# Designing a nanobody against a GPW/gp25 family protein

The target is a GPW/gp25 family protein from Enterobacteriaceae.

Target sequence: MNGTNIRTGRRLAGVSHLRQSVEDILTTPVGTRVLRRDYGSQLPALVDNPQDEQTRMNILRETAGALARHEPRLLLIKVTVRYDGPGAFTLILEGKEKRTGQSLIQEVTVYGRNRQY

Starting nanobody, numbered sequentially: QVQLVESGGGPVEAGGSLRLSCAASGRTSSIYAMAWFRQAPGKEREFLSVLLWRSGHASIADSVKGRFTMSRDPAKITVYLQMNGLKPEDTAVYYCAATNRRGIIPFQPTDAYDDWGQGTQVTVSS

The two are predicted to dock like this:
Amino acid sequence: MNGTNIRTGRRLAGVSHLRQSVEDILTTPVGTRVLRRDYGSQLPALVDNPQDEQTRMNILRETAGALARHEPRLLLIKVTVRYDGPGAFTLILEGKEKRTGQSLIQEVTVYGRNRQY
Amino acid sequence: QVQLVESGGGPVEAGGSLRLSCAASGRTSSIYAMAWFRQAPGKEREFLSVLLWRSGHASIADSVKGRFTMSRDPAKITVYLQMNGLKPEDTAVYYCAATNRRGIIPFQPTDAYDDWGQGTQVTVSS
Repeated sequence: MNGTNIRTGRRLAGVSHLRQSVEDILTTPVGTRVLRRDYGSQLPALVDNPQDEQTRMNILRETAGALARHEPRLLLIKVTVRYDGPGAFTLILEGKEKRTGQSLIQEVTVYGRNRQY
Repeated sequence: QVQLVESGGGPVEAGGSLRLSCAASGRTSSIYAMAWFRQAPGKEREFLSVLLWRSGHASIADSVKGRFTMSRDPAKITVYLQMNGLKPEDTAVYYCAATNRRGIIPFQPTDAYDDWGQGTQVTVSS
């Protein structure tokens, strides 16, 4: 009957799953999943490095690598690193969902390994 | 519920510049992103730019990259669209939009946005 409302709901639900996957991959330190030890990223380990250009390039490289390894639905177009002060950095991710071609944007804040709130 | 009011439109000669403003009011603490669209007569709304509110980071559509920029003033809870090198084909109603949905937003479709302004007319004479 009303396919537009159903399609809109499925699209938003699918985007929510993709958002959660991206955030989980980037913020989960590699080696912390018992059954998937390769899952996650080295990004939490990079939080404590100096906030300089070399670390920015390492962050960019690992972000692209971790998403390529674990999130095949995403075509990553651009990553911007923002330093918000010690103890964290923020990634701004621009990309597309490969199946639909829809352009996507997300902010992810990464904290150091074992950080508690 | 966020209320959006666009301003700054009007007539301008080709090659000229305009800065559009969109002031937000109401439940503005929920804003995740704001966007600019335009609609020329007889056409669908065209995505122009999106800005992530917390960081101020903006992404600009390829069709207007290099001529248009988006920015914000967090104190006034206002976004801007700076338009340079205007052409007659830029003639349209320009709309501001906002969303509170966090994360990977499909930011080009109009249904990604929860709140819309009434629009402001930009008319570029040749």

Every structure and binding change here is a computer prediction, not a measurement.

## CDR3 along the target's strand

Trial 1 swaps Pro106 to Tyr in the binder's CDR3, and the variant is probably a stronger binder than the starting design. Proline rests against the target's Val15, Gln102 and Leu104. Tyrosine keeps the latter two and reaches target Glu97, touching it and forming a hydrogen bond. A broad ring with a polar tip plausibly suits this mixed patch, even though binder Arg54 loses its bonds to target Glu107 and Thr109. This variant becomes the parent, the design that new swaps build on.

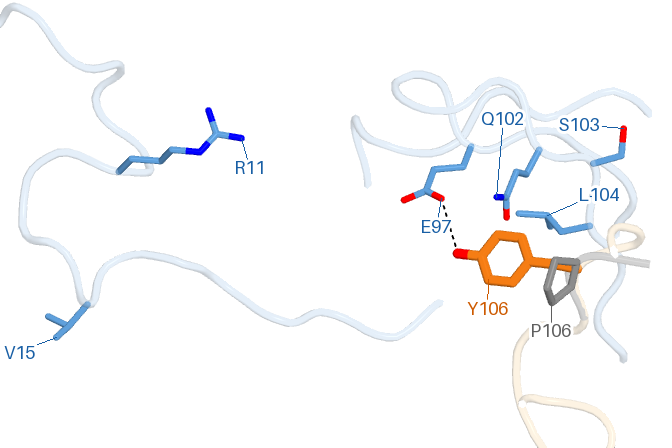
Pro106 to Tyr near target Glu97, Gln102 and Leu104, with the old side chain gray, the new one orange and target residues blue. In every panel, a dashed line is a polar contact in that particular model; the discussion ignores those that don't recur across predictions.

Trial 2 combines His57 to Tyr, Arg101 to Pro and Tyr106 to Phe, which together are predicted to leave binding about unchanged. In CDR2, Tyr57 covers more target surface than histidine and hydrogen-bonds to the target's Lys78 and Glu94. Phe106 keeps the ring contacts but lacks the hydroxyl for target Glu97, while position 101 makes no lasting contact either way. Gains and losses may cancel, and the parent stays.

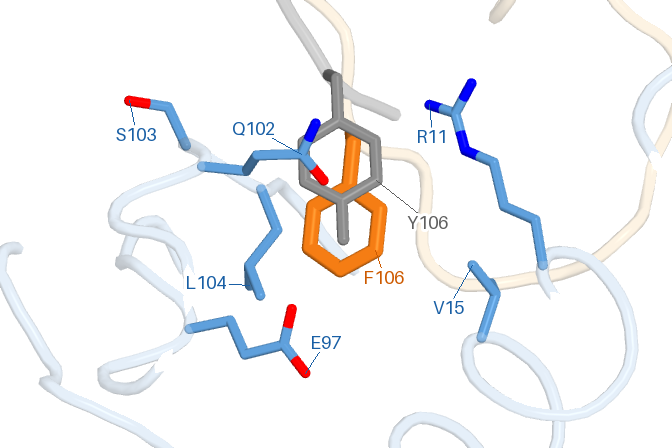
Tyr106 to Phe, overlaid near target Val15, Glu97, Gln102 and Leu104.

In trial 3, Ile104 to Leu, affinity probably stays level with the parent's. Both isomers touch the target's Leu104 and Gln106, and leucine also reaches Leu18 and Arg19 on its helix. The extra contact brings no clear benefit, so the swap is set aside.

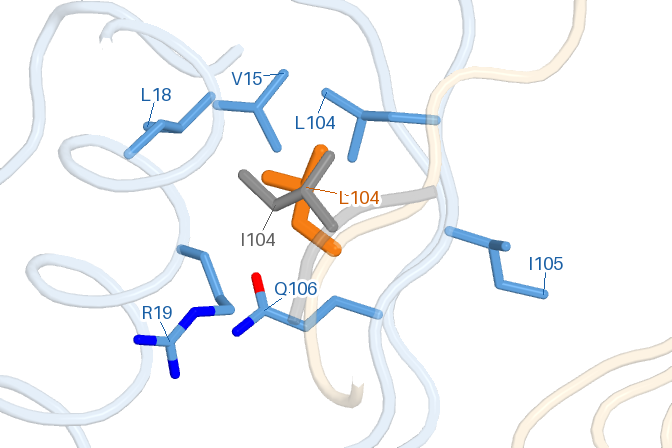
Ile104 to Leu, overlaid near target Leu18, Arg19, Leu104 and Gln106.

With trial 4's Ala58 to Thr and Ile105 to Phe in place, the target is predicted to be held less well than by the parent. The binder's Ile105 pairs with the target's Ile105 through a backbone hydrogen bond, as neighboring strands do. Here Phe105 lies against target Val15 and Leu104, and that bond is gone. Residue 58 has no regular target contact. The lost pairing may be the cost, though neither swap is tested alone. Both are dropped.

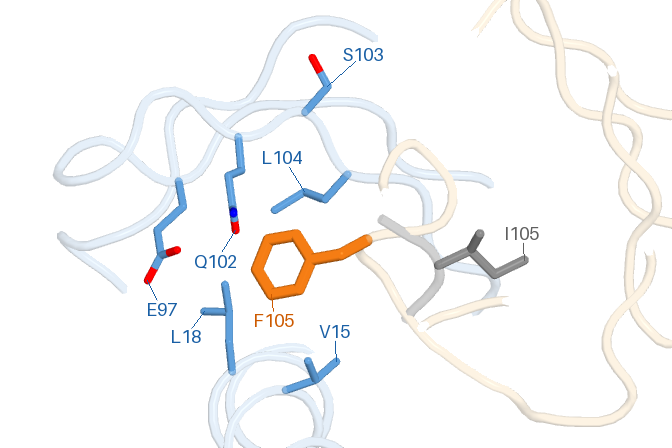
Ile105 to Phe, overlaid near target Val15, Leu18 and Leu104.

Under trial 5's Tyr32 to Ser and Ile105 to Glu, computed affinity falls sharply. In CDR1, serine loses the tyrosine's hydrogen bond to the backbone of target Glu107. Glu105 only grazes the target's Ser103, Leu104 and Ile105, with no backbone pairing. A charged group is probably a poor match for this largely greasy stretch, but either swap could contribute. The parent stands.

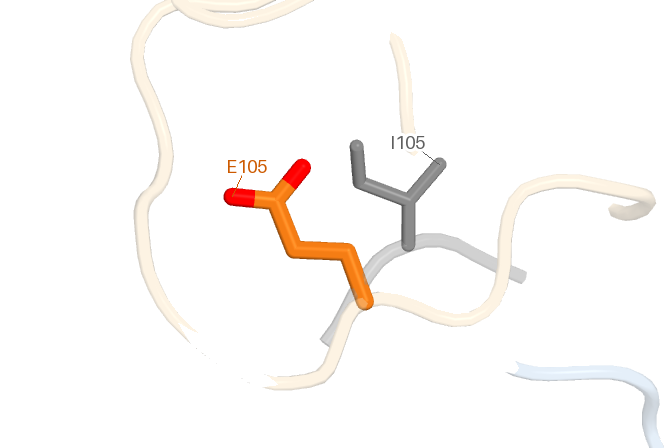
Ile105 to Glu, overlaid, with no target residue near enough to draw.

## CDR2 and the middle of CDR3

Trial 6 makes Leu52 to Gly and Phe107 to Tyr, and the variant is probably a far weaker binder than the parent. It has no reliably predicted position on the target, so its contacts cannot be read. In the parent, Leu52 nestles against the target's Ile92, Ile105 and Glu107, while Phe107 covers target residues 103 to 105. Glycine removes a whole hydrophobic side chain, which looks more disruptive than adding a hydroxyl. Neither swap is kept.

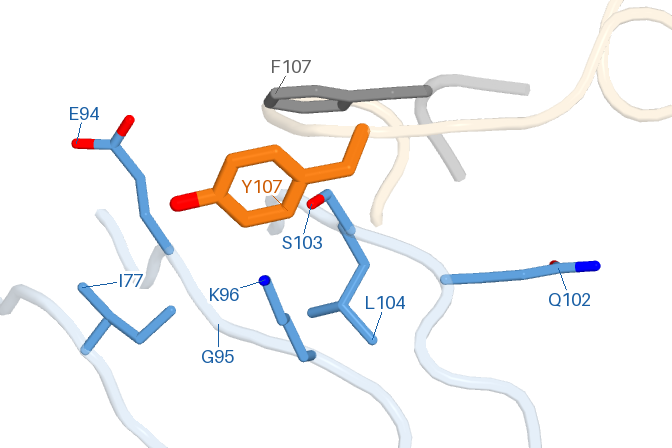
Phe107 to Tyr, placed on the parent's pose near target Glu94, Ser103 and Leu104.

Trial 7 brings together Thr99 to Asp, Ile104 to Leu and Ile105 to Phe, and the set is predicted to strengthen binding. This time Phe105 keeps the backbone bond to target Ile105 and spreads across the target's Val15, Leu18, Arg19, Leu104 and Gln106. The binder's Leu104 retreats to light contact, and residue 99 has no lasting partner before or after.

The ring thus takes over much of the surface that leucine occupies in trial 3. Comparison with trial 4 suggests that phenylalanine depends on its neighbors, perhaps on residue 104 making room. All three swaps enter the new parent.

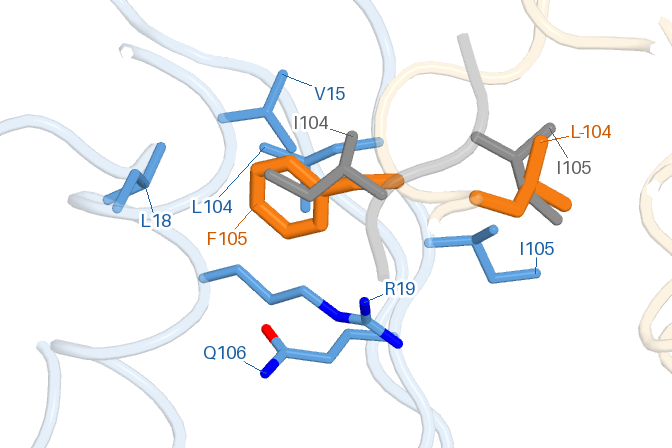
Ile104 to Leu and Ile105 to Phe, overlaid near target Leu18, Arg19, Leu104 and Gln106.

In trial 8, His57 to Tyr with Phe105 to Pro, affinity probably sinks far below the parent's. Tyr57 makes the same broad contacts as in trial 2. Pro105 retains the backbone bond but loses the target's Leu18 and Gln106, and binder Arg102 ends up near the like-charged target Arg19. Since Tyr57 appears earlier without a net penalty, proline is the likelier culprit, suggesting that backbone pairing alone is not enough. The parent is retained.

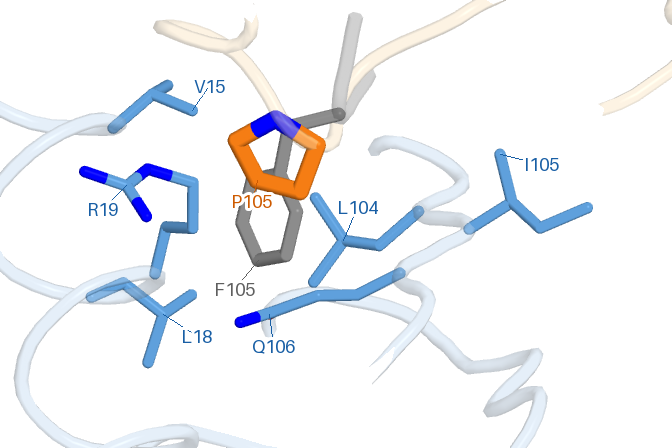
Phe105 to Pro near target Leu18, Arg19, Leu104 and Gln106.

## The flanks of CDR3

With trial 9's Ala112 to Gln, the modelled binder engages the target about as well as the parent does. Neither side chain holds a contact with the target, so the longer polar group apparently has little to offer. Nearby, binder Phe105 trades target Val15 for Ser16. Alanine stays.

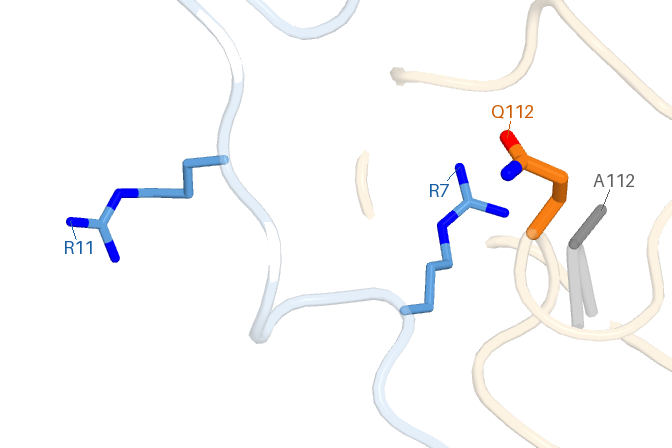
Ala112 to Gln near target Arg7 and Arg11.

Under trial 10's Arg101 to Trp, predicted affinity hardly moves. Neither residue settles against the target, and a large ring is unlikely to help without a surface to cover. Binder Arg54 loses its hydrogen bond to target Thr109 at no evident cost. The swap is left behind.

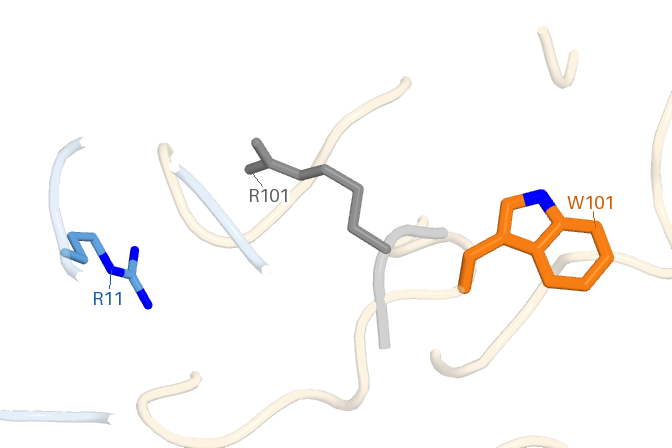
Arg101 to Trp near target Arg11.

Trial 11 makes Arg102 to Lys, Phe107 to Tyr and Tyr113 to Trp, giving what is probably an equally good binder. Lys102 gives up arginine's faint contact with target Arg19, and residue 113 remains uninvolved. Tyr107 covers the target's Ser103, Leu104 and Ile105 just as phenylalanine does. That tolerance points to Gly52 as the likelier problem in trial 6. The parent is unchanged.

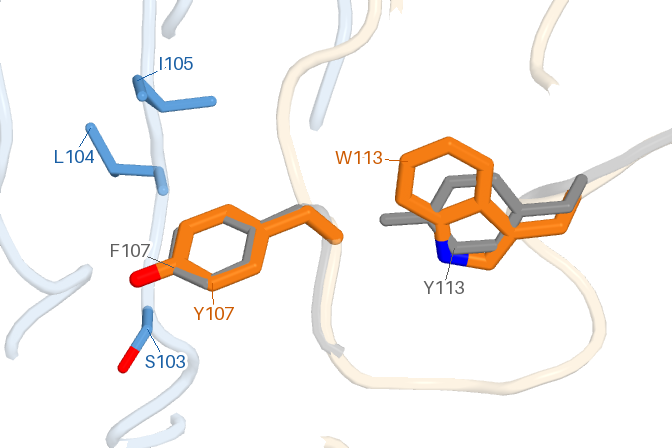
Phe107 to Tyr and Tyr113 to Trp, with target Ser103, Leu104 and Ile105.

## Around the target's Glu94 and Ser103

Trial 12 combines Ser59 to Tyr, Leu104 to Glu and Tyr106 to Phe, and is predicted to weaken binding greatly. The binder's small Ser59 hydrogen-bonds to target Glu94, whereas the bulky tyrosine merely brushes it. Glu104 skims target Arg19 without forming a salt bridge, and Phe106 again loses the bond to target Glu97. Giving up hydrogen bonds to both glutamates may explain the drop, but the blame cannot be divided. All three swaps are discarded.

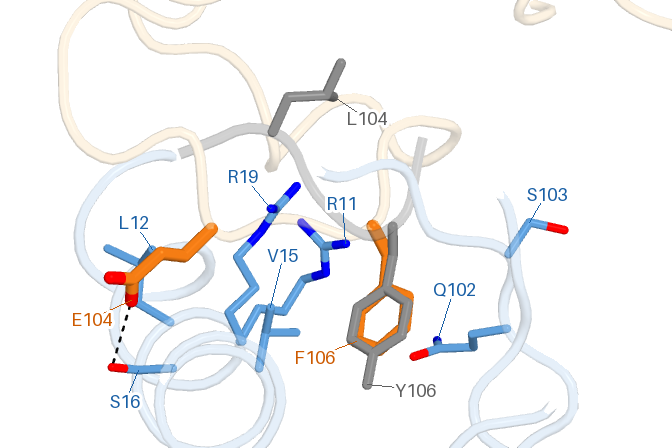
Leu104 to Glu and Tyr106 to Phe near target Val15, Arg19 and Gln102.

In trial 13, Phe107 to Val with Asp114 to Glu, affinity probably remains close to the parent's. Valine touches the same target residues as the ring, Ser103, Leu104 and Ile105, and adds a backbone hydrogen bond to Ser103. Neither acid at 114 has a regular partner here. Position 107 apparently does not need to be aromatic, but the parent stays.

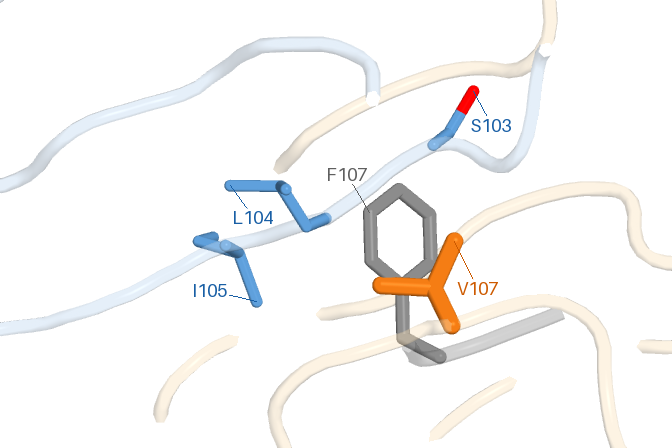
Phe107 to Val beside target Ser103, Leu104 and Ile105.

With Phe107 to Asp alone, trial 14's binder is predicted to hold the target far less well than the parent. Aspartate keeps only target Ser103, abandoning the hydrophobic Leu104 and Ile105. The whole binder shifts, and its Phe105 loses both the backbone bond and the target helix. A new salt bridge from binder Arg102 to target Glu23 does not compensate. Burying a carboxylate against greasy residues is costly, which probably explains the result. The swap is rejected.

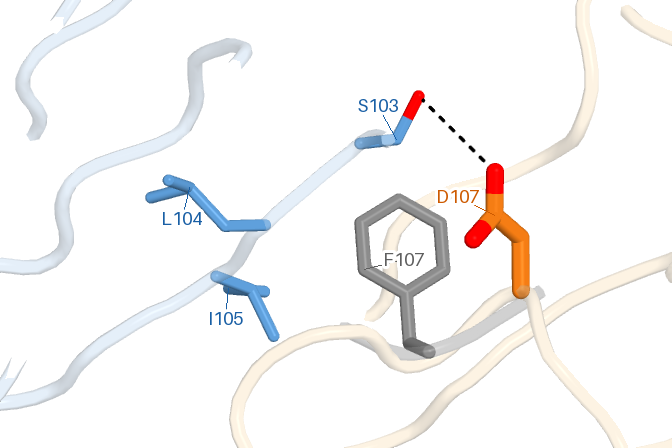
Phe107 to Asp with target Ser103, Leu104 and Ile105.

Under trial 15's Phe107 to Met, computed affinity is essentially unchanged. Like valine, methionine preserves the contacts with target Ser103, Leu104 and Ile105 and adds the backbone bond to Ser103. Hydrophobic character seems to matter more here than exact shape. The parent keeps phenylalanine.

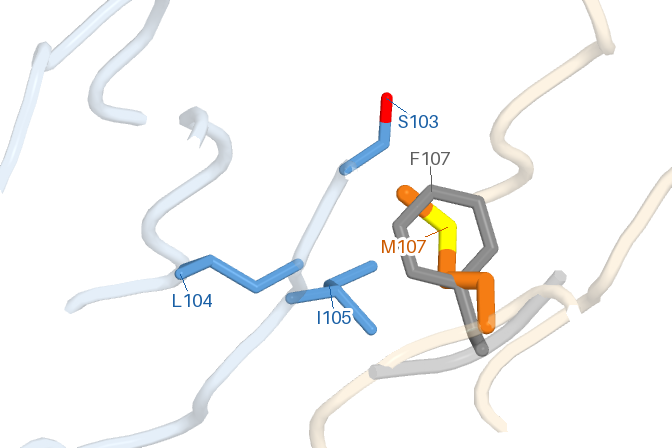
Phe107 to Met beside target Ser103, Leu104 and Ile105.

## The target's charged side chains

Trial 16 pairs Ser55 to Leu with Phe107 to Tyr, and the variant is probably a stronger binder than the parent. In CDR2, Leu55 gives up serine's hydrogen bond to target Glu107, keeps the backbone bond to target Arg82, and lies across the target's Arg82, Asp84 and Thr90. Even polar residues offer carbon surface that leucine can cover. Next door, binder Arg54 gains a salt bridge to target Asp84.

Tyr107 touches the same residues as phenylalanine, so the CDR2 change is the more plausible source of the gain, though it is not tested alone. Both swaps pass into the new parent.

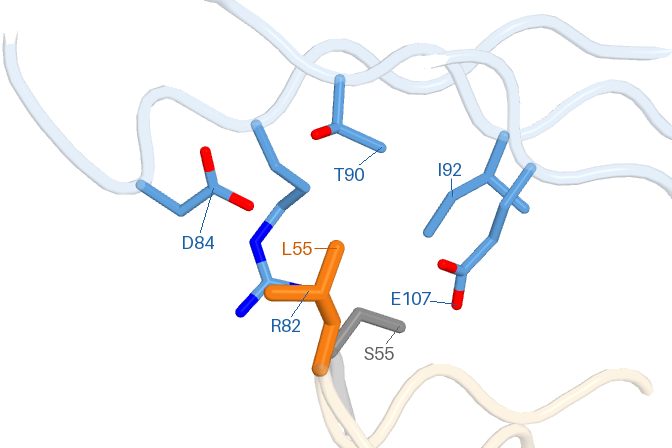
Ser55 to Leu near target Arg82, Asp84, Thr90 and Glu107.

Trial 17 makes Arg54 to Ile, Asp99 to Arg and Tyr107 to Arg, which together are predicted to weaken binding severely. Ile54 forfeits salt bridges to the target's Asp84 and Glu107 and a hydrogen bond to its Thr90. In this parent, Asp99 forms a salt bridge with target Arg10, which reversing the charge removes. Arg107 holds target Ser103 but loses Leu104 and Ile105, echoing aspartate, and the binder again shifts. Any of these could hurt, and none is kept.

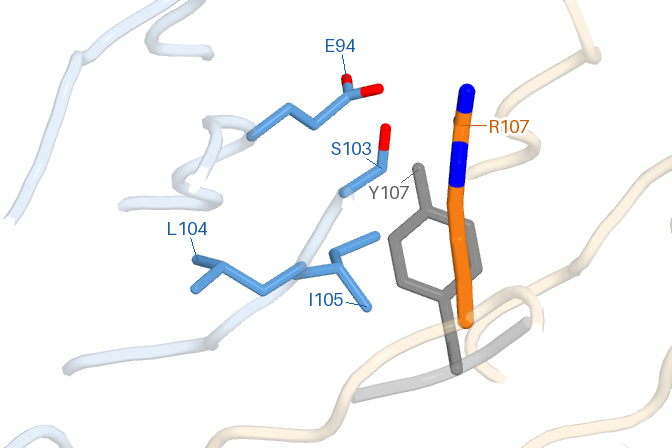
Tyr107 to Arg with target Glu94, Ser103, Leu104 and Ile105.

In trial 18, Asp114 to Glu, affinity probably matches the parent's. The binder's Asp114 now forms a salt bridge with Arg10 in a target loop, and glutamate does the same. Either length of acid seems able to meet the flexible arginine, so the parent stays.

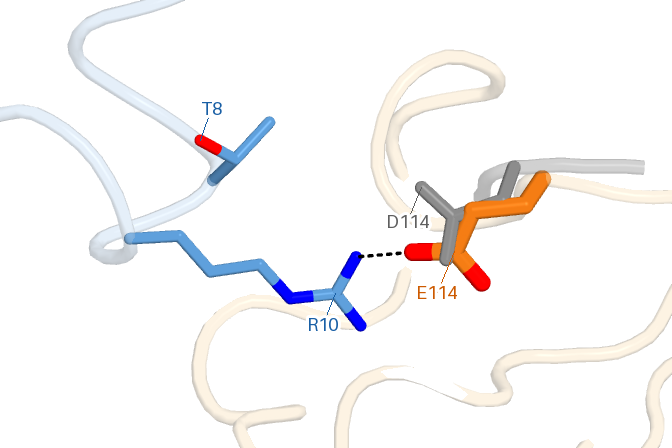
Asp114 to Glu near target Thr8 and Arg10.

## The whole interface

The best design overall comes from trial 16. It carries Ser55 to Leu, Thr99 to Asp, Ile104 to Leu, Ile105 to Phe, Pro106 to Tyr and Phe107 to Tyr. It is predicted to bind far better than the starting nanobody, with a confidently modelled interface.

Final sequence: QVQLVESGGGPVEAGGSLRLSCAASGRTSSIYAMAWFRQAPGKEREFLSVLLWRLGHASIADSVKGRFTMSRDPAKITVYLQMNGLKPEDTAVYYCAADNRRGLFYYQPTDAYDDWGQGTQVTVSS

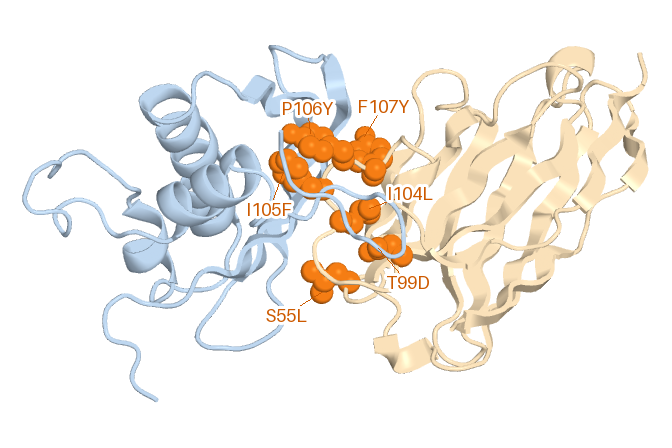
The final complex, with the target pale blue, the binder pale orange and side chains that differ from the start as orange spheres.

The predictions favor a binder whose CDR3 residues 105 to 107 lie along the target's strand around Leu104. At binder position 105, they favor phenylalanine that both pairs with the target backbone and reaches the helix, seen here alongside Leu104 and Asp99. At 106, tyrosine beats proline and can bond to target Glu97. At 107, a nonpolar or aromatic side chain suits the target's Leu104 and Ile105, with Phe, Tyr, Val and Met all tolerated.

In CDR2, the favored arrangement has leucines at 52 and 55 for packing, Arg54 facing the target's Asp84 and Glu107, and His57 and Ser59 bonding to its Glu94. Acids at binder positions 99 and 114 complement target Arg10, although their separate value is unproven. The swaps tried at 101, 102, 112 and 113 bring no predicted gain.

The clearest thing to avoid is a charge at binder position 107, especially aspartate. On the weaker evidence of combined swaps, the predictions also disfavor glutamate at 104 or 105, proline at 105, glycine at 52, a bulky ring at 59, and removing the charged partners at 54 and 99.